# Shaping a minibinder for a Flavobacteriales globin

An arginine follows two prolines in a loop of this Flavobacteriales globin, placing a positive charge beside a nonpolar methionine. The site spans that loop, nearby helices and the N-terminal segment.

Target sequence: MQHNFENTLYEKLGESKIKALVDAFYERVYQDPVLIPLFNNDITEIKDKQFRFLTQFLGGPQLYIEKYGPPRMRMRHMPHKIDQKAMVCWLACMKEAIATLDISEDLGTELYHKFPQLAHHMVNS

Starting binder, 91 residues: MSYREEFSRLVERLQEAEDDEEYEKVMEELAELMRYLHDEKGMSWKEIIEIFSNVDFYGDPDAPMDAGHVVSKASGNEEMYKLFKRAVSSR

Predicted starting complex, target first:
Amino acid sequence: MQHNFENTLYEKLGESKIKALVDAFYERVYQDPVLIPLFNNDITEIKDKQFRFLTQFLGGPQLYIEKYGPPRMRMRHMPHKIDQKAMVCWLACMKEAIATLDISEDLGTELYHKFPQLAHHMVNS
Amino acid sequence: MSYREEFSRLVERLQEAEDDEEYEKVMEELAELMRYLHDEKGMSWKEIIEIFSNVDFYGDPDAPMDAGHVVSKASGNEEMYKLFKRAVSSR
Repeated sequence: MQHNFENTLYEKLGESKIKALVDAFYERVYQDPVLIPLFNNDITEIKDKQFRFLTQFLGGPQLYIEKYGPPRMRMRHMPHKIDQKAMVCWLACMKEAIATLDISEDLGTELYHKFPQLAHHMVNS
Repeated sequence: MSYREEFSRLVERLQEAEDDEEYEKVMEELAELMRYLHDEKGMSWKEIIEIFSNVDFYGDPDAPMDAGHVVSKASGNEEMYKLFKRAVSSR
């Protein structure tokens, strides 16, 4: 007998909430003096790339892979390195962005817990 | 060796791949194993996905994305991809 599995975070949030998250996150990134130098490229392309990544990362359609190919377990979607100070700022921006979403506190906590491990992989140490 | 262990060894080889050619070869071996289990051993895709979803990805945040891509390639079925993503989210 096969079990039904729970919905993914993508299914719980939906596309519009993920896009709102990307918008809120980058709004904060571009006001953070530690992070600005790391994200000083075309914001439209950066947000599109991150929307595709987060959609797929959270269990949605293969939007990232269809445009950029597989990440190949090497974090190719985030090629620049950051230090631990930038990692802390990155996580703070993400936490604040999640807090702006019109979602339950429990769902926001579940969503936030996806990011610490991802942020640690960006650290250049 | 159990099928979970076979999958785990192939995932280790993906993580250790040094170039795109080696990576693609191991991805194909994974897809071939899944198709063999389905086509020759008569396992359902749900059974195969349940086994594969229990593989240890060693905390690599990209591994579930790569693994889901293999499920999509092996089955040719977006619904099996979605089932895999739900399975790993439930762990």

All structures and outcomes here are computed, and none has been tested experimentally. Each trial mutates the parent sequence, meaning the best binder so far. Residues belong to the binder unless marked as the target's.

## Trial 1

What follows from glutamate 47 to histidine, lysine 85 to alanine and arginine 86 to proline? The set is predicted to be severely damaging, leaving no reliable pose. Arg86 had lain against target Phe5 and Thr8 and formed a salt bridge with target Glu11. Proline removes that charge and may distort binder helix 5.

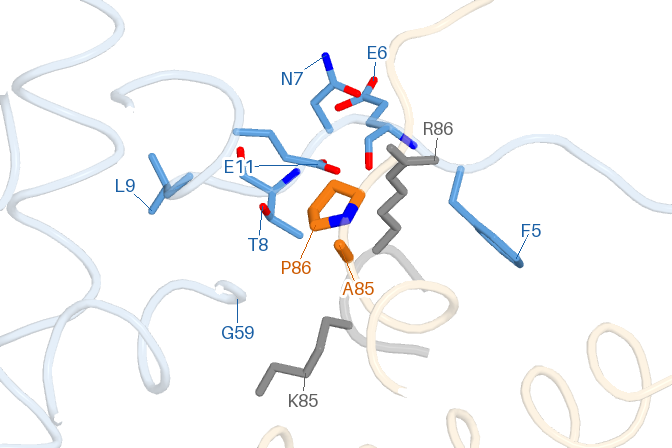
Arginine 86 to proline and lysine 85 to alanine, overlaid on the parent pose, with old side chains gray, new ones orange and target residues, including Phe5, Glu11 and Gly59, blue. The close-ups each come from a single predicted structure, whose polar contacts are dashed; the text goes by what most predictions agree on, which may be fewer bonds.

## Trial 2

What about glutamate 47 to aspartate, glutamate 50 to tyrosine and proline 61 to valine? The variant outperforms in silico and becomes the parent sequence. Position 50, previously without steady contact, now rests a ring on target His3 and Phe5. Val61 keeps target Leu118 and His121 and adds Gln117. The extra packing plausibly helps.

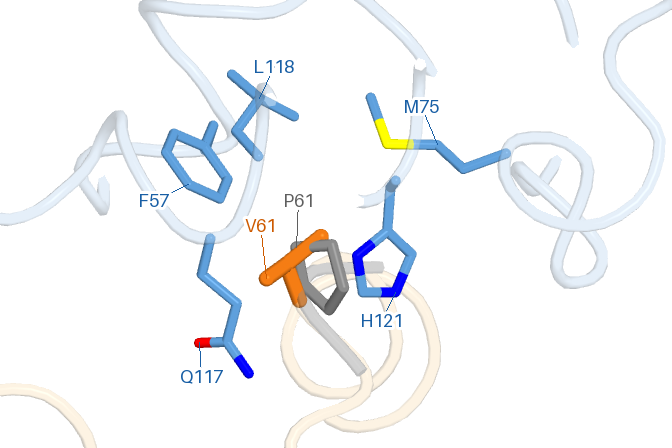
Proline 61 to valine, beside target Gln117, Leu118 and His121.

## Trial 3

How do glutamine 15 to arginine, tyrosine 23 to phenylalanine and lysine 46 to glutamate fare? Together they are predicted to be advantageous, and are carried forward. Arg15 gains a backbone hydrogen bond to target Arg76 but brings like charges together, while Phe23 keeps target Arg72 and loses Met73. These contacts do not clearly explain the gain.

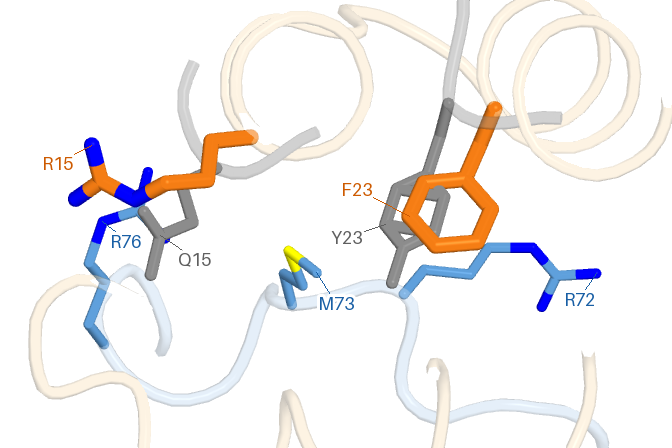
Glutamine 15 to arginine and tyrosine 23 to phenylalanine, with target Arg72, Met73 and Arg76.

## Trial 4

What comes of aspartate 66 to phenylalanine, arginine 86 to lysine and serine 90 to arginine? Binding is far less likely, by the model, which cannot place the binder confidently. Asp66 had hydrogen-bonded to the backbone of target Arg72 and Met73, which a phenyl ring cannot do. The other mutations may disturb contacts with target Glu6 and Glu11.

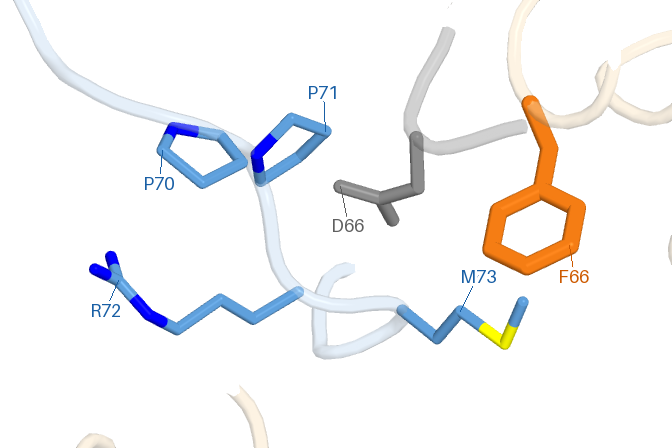
Aspartate 66 to phenylalanine, overlaid on the parent pose near target Pro70 to Met73.

## Trial 5

What do phenylalanine 23 to serine, methionine 65 to phenylalanine and lysine 85 to leucine do? The variant greatly underperforms in silico, with no dependable pose. Flexible Met65 had fitted among target Phe53, Gln56, Tyr64 and Pro71, where a rigid ring may not. Phe23's packing on target Arg72 and Lys85's hydrogen bonds to target Gly59 and Gly60 are also at stake.

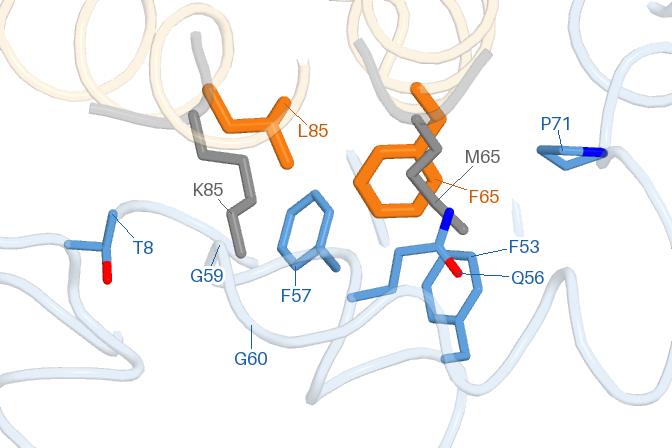
Methionine 65 to phenylalanine and lysine 85 to leucine, with target Phe53, Gln56 and Gly59.

## Trial 6

And aspartate 20 to glutamine, arginine 86 to histidine and alanine 87 to tryptophan? These are predicted to be highly damaging, and the binder's placement becomes uncertain. The charges that paired with target Arg72 and Glu11 are removed, and tryptophan may be too bulky where Ala87 met target Phe5.

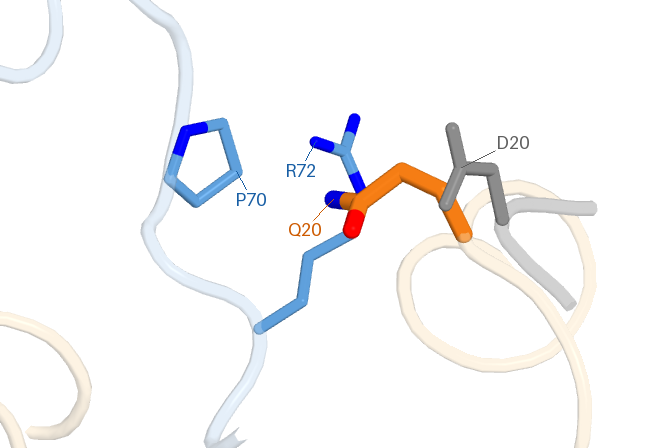
Aspartate 20 to glutamine, superimposed on the parent pose near target Pro70 and Arg72.

## Trial 7

What is the effect of glutamate 16 to asparagine, aspartate 66 to methionine and serine 89 to asparagine? The design underperforms in silico. Met66 still touches target Pro71 but gives up aspartate's hydrogen bonds to the loop backbone, a likely cause. Glu24 also loses its salt bridge with target Arg72.

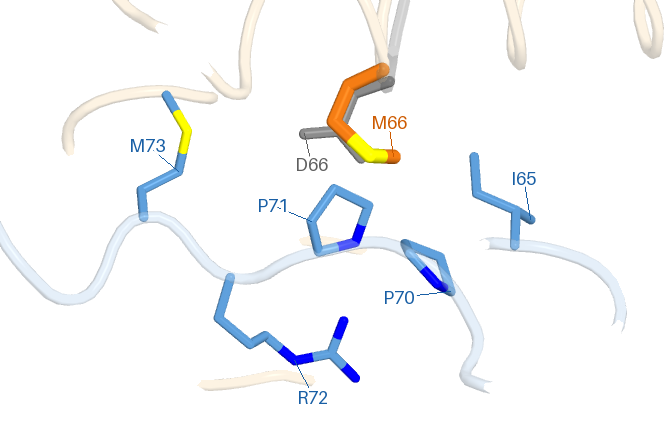
Aspartate 66 to methionine, beside target Pro71, Arg72 and Met73.

## Trial 8

How does the binder take phenylalanine 52 to leucine, leucine 83 to glutamate and arginine 86 to lysine? It is much less likely to bind, by the model, and finds no convincing pose. Glutamate puts a charge where Leu83 covered target Phe5. Lysine stays positive but lacks arginine's flat guanidinium group, which may suit target Phe5 and Glu11.

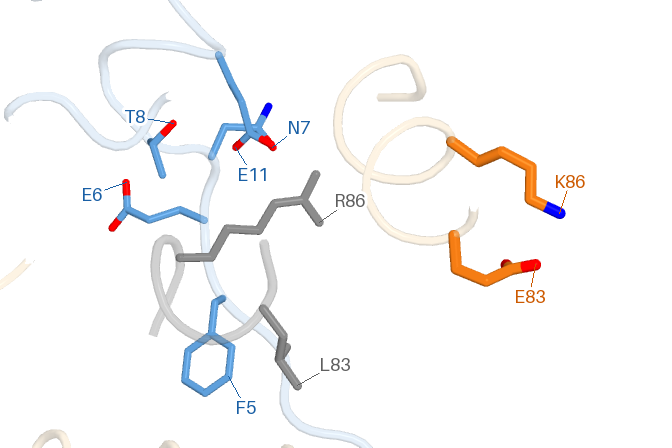
Arginine 86 to lysine and leucine 83 to glutamate, overlaid on the parent pose near target Phe5 and Glu11.

## Trial 9

What happens with alanine 17 to leucine, aspartate 62 to glutamine and arginine 86 to histidine? The combination is predicted to be very damaging, and no trustworthy complex emerges. Asp62 had accepted hydrogen bonds from the backbone of target Arg74 and Met75, perhaps a poor fit for longer, neutral glutamine. Losing Arg86 could equally be responsible.

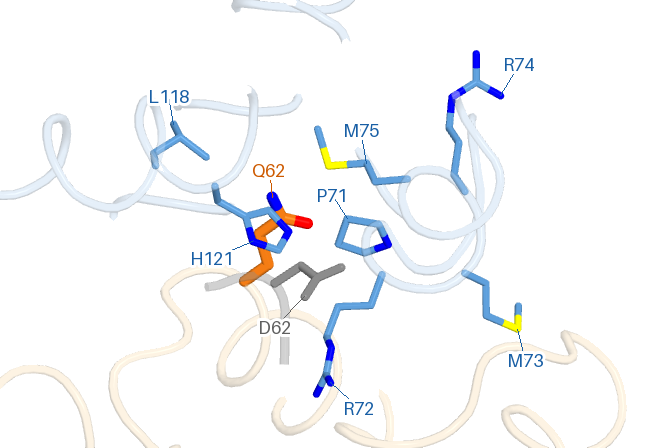
Aspartate 62 to glutamine, with target Met73, Arg74 and Met75.

## Trial 10

Where do asparagine 54 to threonine, lysine 85 to methionine and serine 90 to glutamine lead? The variant strongly outperforms in silico and becomes the parent sequence. Gln90 keeps serine's hydrogen bond to the backbone of target Glu6 and adds packing on target Phe5 and Glu6. Met85 stays against target Gly59 without lysine's hydrogen bonds.

Nearby, Glu78 gains a hydrogen bond to target Gln62, and Tyr81 switches its bond from the backbone of target Gly60 to that of Gln56. Binder helix 5 may sit better, though no single mutation can be credited.

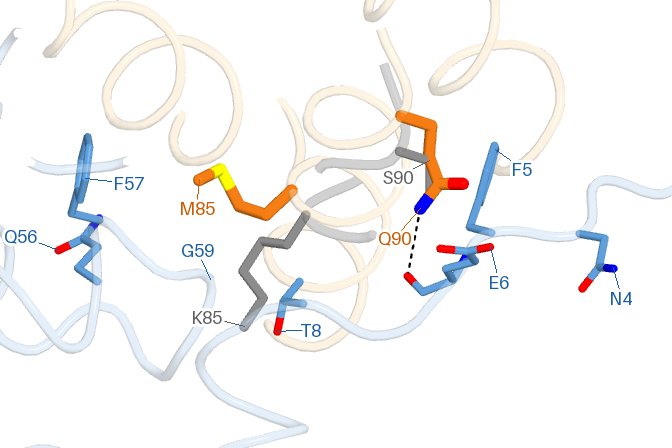
Lysine 85 to methionine and serine 90 to glutamine, with target Phe5, Glu6 and Gly59.

## Trial 11

What about aspartate 20 to tyrosine, phenylalanine 23 to glutamine and aspartate 66 to leucine? Binding is less likely, by the model. Tyr20 and Gln23 make new hydrogen bonds to the target loop's backbone, but these apparently cannot replace those of Asp66 and the salt bridges from Asp20 to target Arg72 and Arg74.

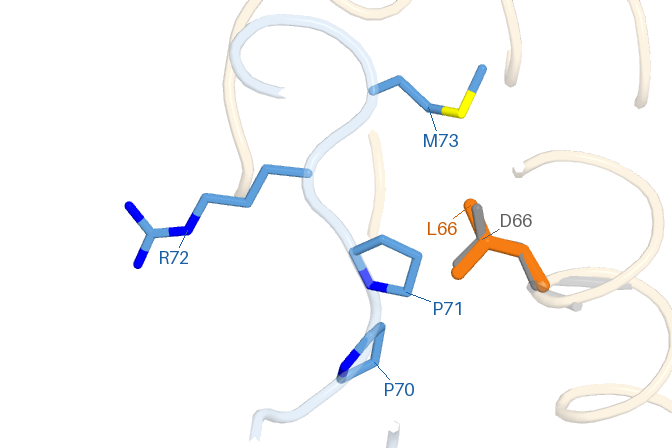
Aspartate 66 to leucine, beside target Pro70 to Met73.

## Trial 12

How do leucine 14 to valine, alanine 63 to tryptophan and glutamine 90 to isoleucine perform? They are predicted to be damaging. Positions 14 and 63 still meet target Met73, but Ile90 only grazes target Glu6. Losing glutamine's hydrogen bond and packing may account for the drop.

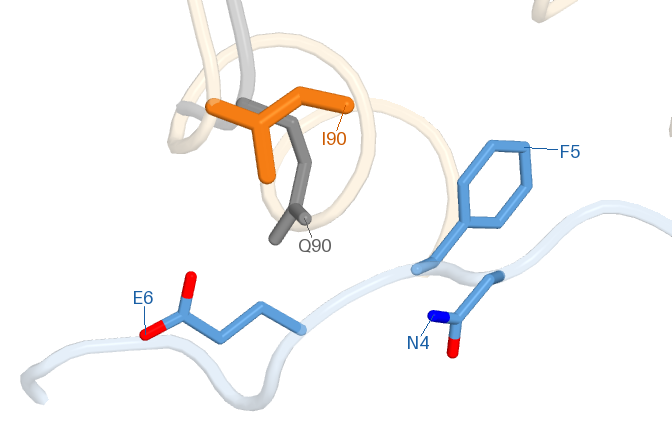
Glutamine 90 to isoleucine, near target Asn4, Phe5 and Glu6.

## Trial 13

And leucine 14 to isoleucine, leucine 83 to valine and glutamine 90 to tyrosine? This variant underperforms in silico. Ile14 retains target Met73, but shorter Val83 scarcely reaches target Phe5, and Tyr90 lacks the hydrogen bond to target Glu6. The hold on the N-terminal segment probably loosens.

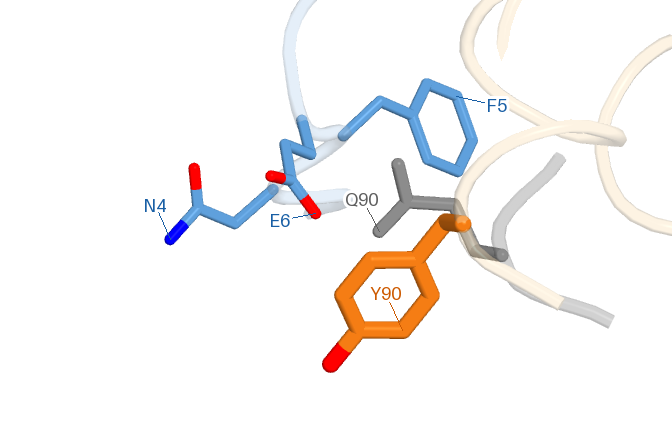
Glutamine 90 to tyrosine, near target Asn4, Phe5 and Glu6.

## Trial 14

What results from aspartate 62 to glutamate, aspartate 66 to tyrosine and glutamine 90 to serine? The design is less likely to bind, by the model. All three positions lose their hydrogen bonds to the target backbone. Glu62 does so despite keeping its charge, suggesting that length matters there.

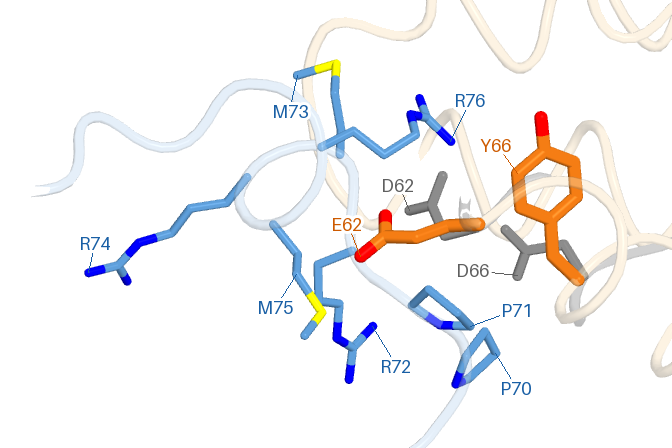
Aspartate 62 to glutamate and aspartate 66 to tyrosine, along target Pro70 to Arg76.

## Trial 15

What do glutamate 46 to lysine, proline 64 to threonine and glutamine 90 to serine bring? They are predicted to be severely damaging. Ser90 misses the hydrogen bond to target Glu6, and Asp20 loses its salt bridge with target Arg72. Pro64 had no steady target contact, so any contribution is presumably through the binder's shape.

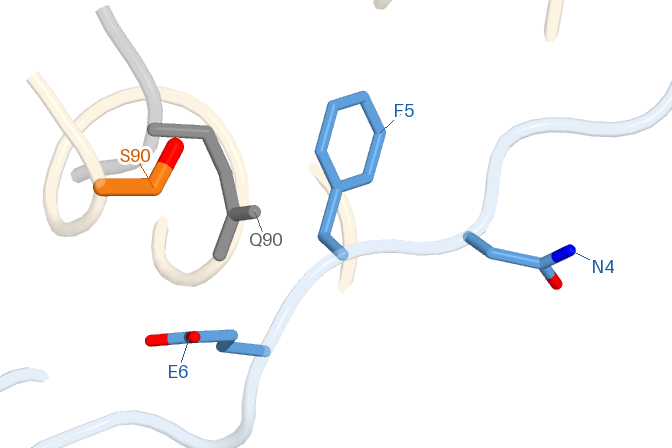
Glutamine 90 to serine, beside target Asn4, Phe5 and Glu6.

## Trial 16

How about glutamate 46 to phenylalanine, alanine 63 to glycine and histidine 69 to glutamate? The variant underperforms badly in silico and has no settled pose. His69 had hydrogen-bonded to target Gln62 and leaned on target Ile65. Glycine removes the methyl group that touched target Met73 and may loosen binder helix 4. Glu46 had only brushed the target's N-terminus.

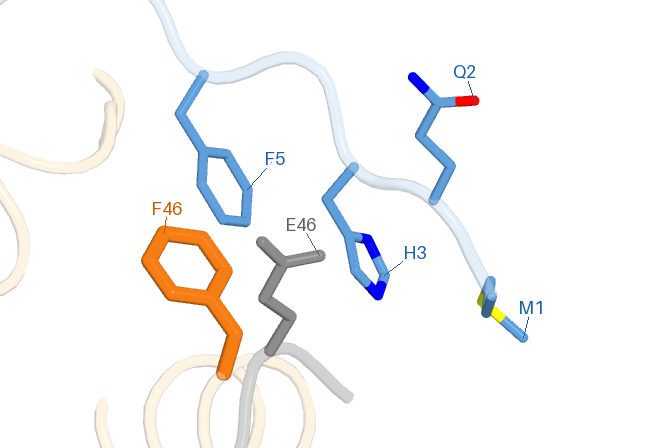
Glutamate 46 to phenylalanine, overlaid on the parent pose near target Met1, Gln2 and His3.

## Trial 17

What follows from arginine 15 to tyrosine, aspartate 20 to tyrosine and tyrosine 81 to histidine? Binding is far less likely, by the model. Tyr15 hardly contacts target Arg76, Tyr20 forfeits the salt bridges to target Arg72 and Arg74, and smaller His81 keeps target Gln62 but loses Gln56 and Gly59. These losses probably add up.

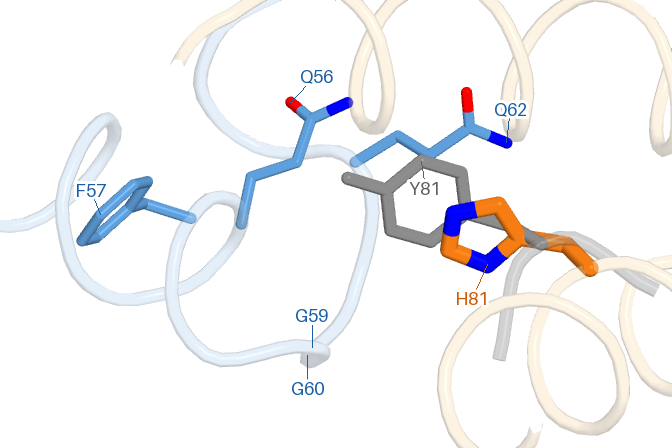
Tyrosine 81 to histidine, with target Gln56, Gly59 and Gln62.

## Trial 18

How do glutamate 78 to proline, serine 89 to asparagine and glutamine 90 to serine fare? The set is predicted to be damaging. Pro78 cannot keep the hydrogen bond to target Gln62, and Ser90 bonds to target Glu6 without glutamine's packing. The glancing contacts of Asn89 apparently do not compensate.

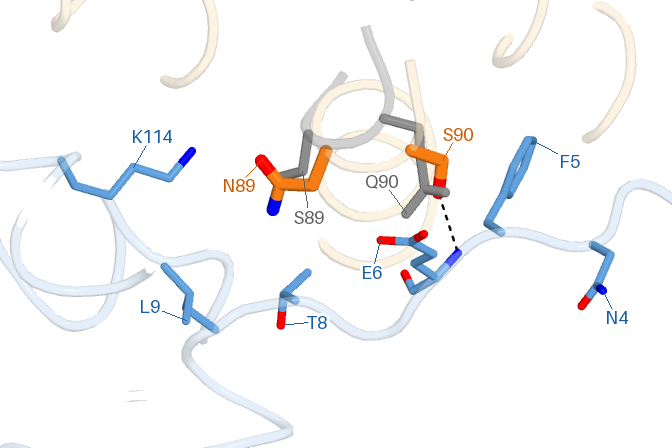
Glutamine 90 to serine and serine 89 to asparagine, near target Phe5, Glu6 and Thr8.

## Trial 19

What comes of phenylalanine 23 to tyrosine, glutamate 24 to arginine and glutamine 90 to serine? The design underperforms in silico. Reversing the charge at position 24 removes a salt bridge with target Arg72, Tyr23 loses target Met73, and Ser90 again lacks glutamine's packing. Each may contribute.

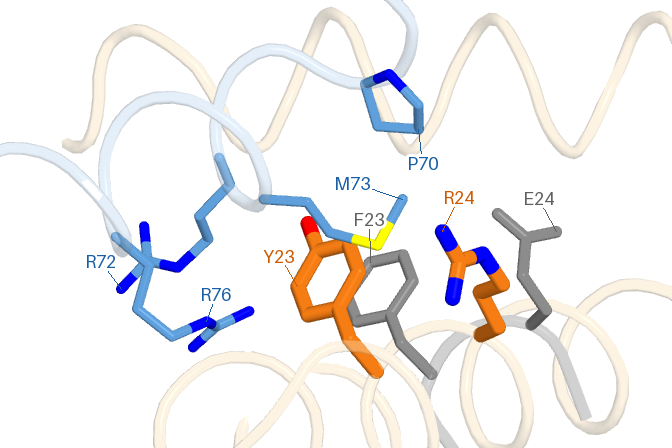
Phenylalanine 23 to tyrosine and glutamate 24 to arginine, with target Arg72 and Met73.

## What this target wants

The best design comes from trial 10 and carries the mutations of trials 2, 3 and 10. It far outperforms the start in silico, with a confidently predicted interface.

Final sequence: MSYREEFSRLVERLREAEDDEEFEKVMEELAELMRYLHDEKGMSWEDIIYIFSTVDFYGDVDAPMDAGHVVSKASGNEEMYKLFMRAVSQR

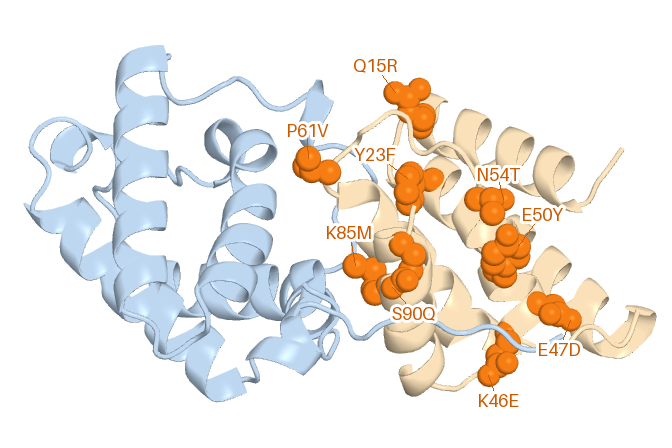
The final complex, with the target pale blue, the binder pale orange and side chains that differ from the start as orange spheres.

Because mutations came in groups, individual preferences are inferences. At the target's Arg72 loop, the predictions favor short carboxylates, Asp62 and Asp66, for backbone hydrogen bonds, and acidic Asp20 and Glu24 for salt bridges. Nonpolar Leu14, Phe23 and Ala63 surround target Met73.

In the middle of the site, they favor flexible Met65 among the target's aromatic rings, with His69, Glu78 and Tyr81 hydrogen-bonding to target Gln62 or Gln56. Around target Phe5, they favor packing from Tyr50, Leu83 and Ala87, with Arg86 reaching target Glu11 and Gln90 bonding to the backbone of target Glu6.

The predictions argue against removing the loop-facing acids, shrinking or charging Leu83, and replacing Gln90 or Arg86. Every variant lacking that arginine loses a reliable modelled pose, even with lysine in its place.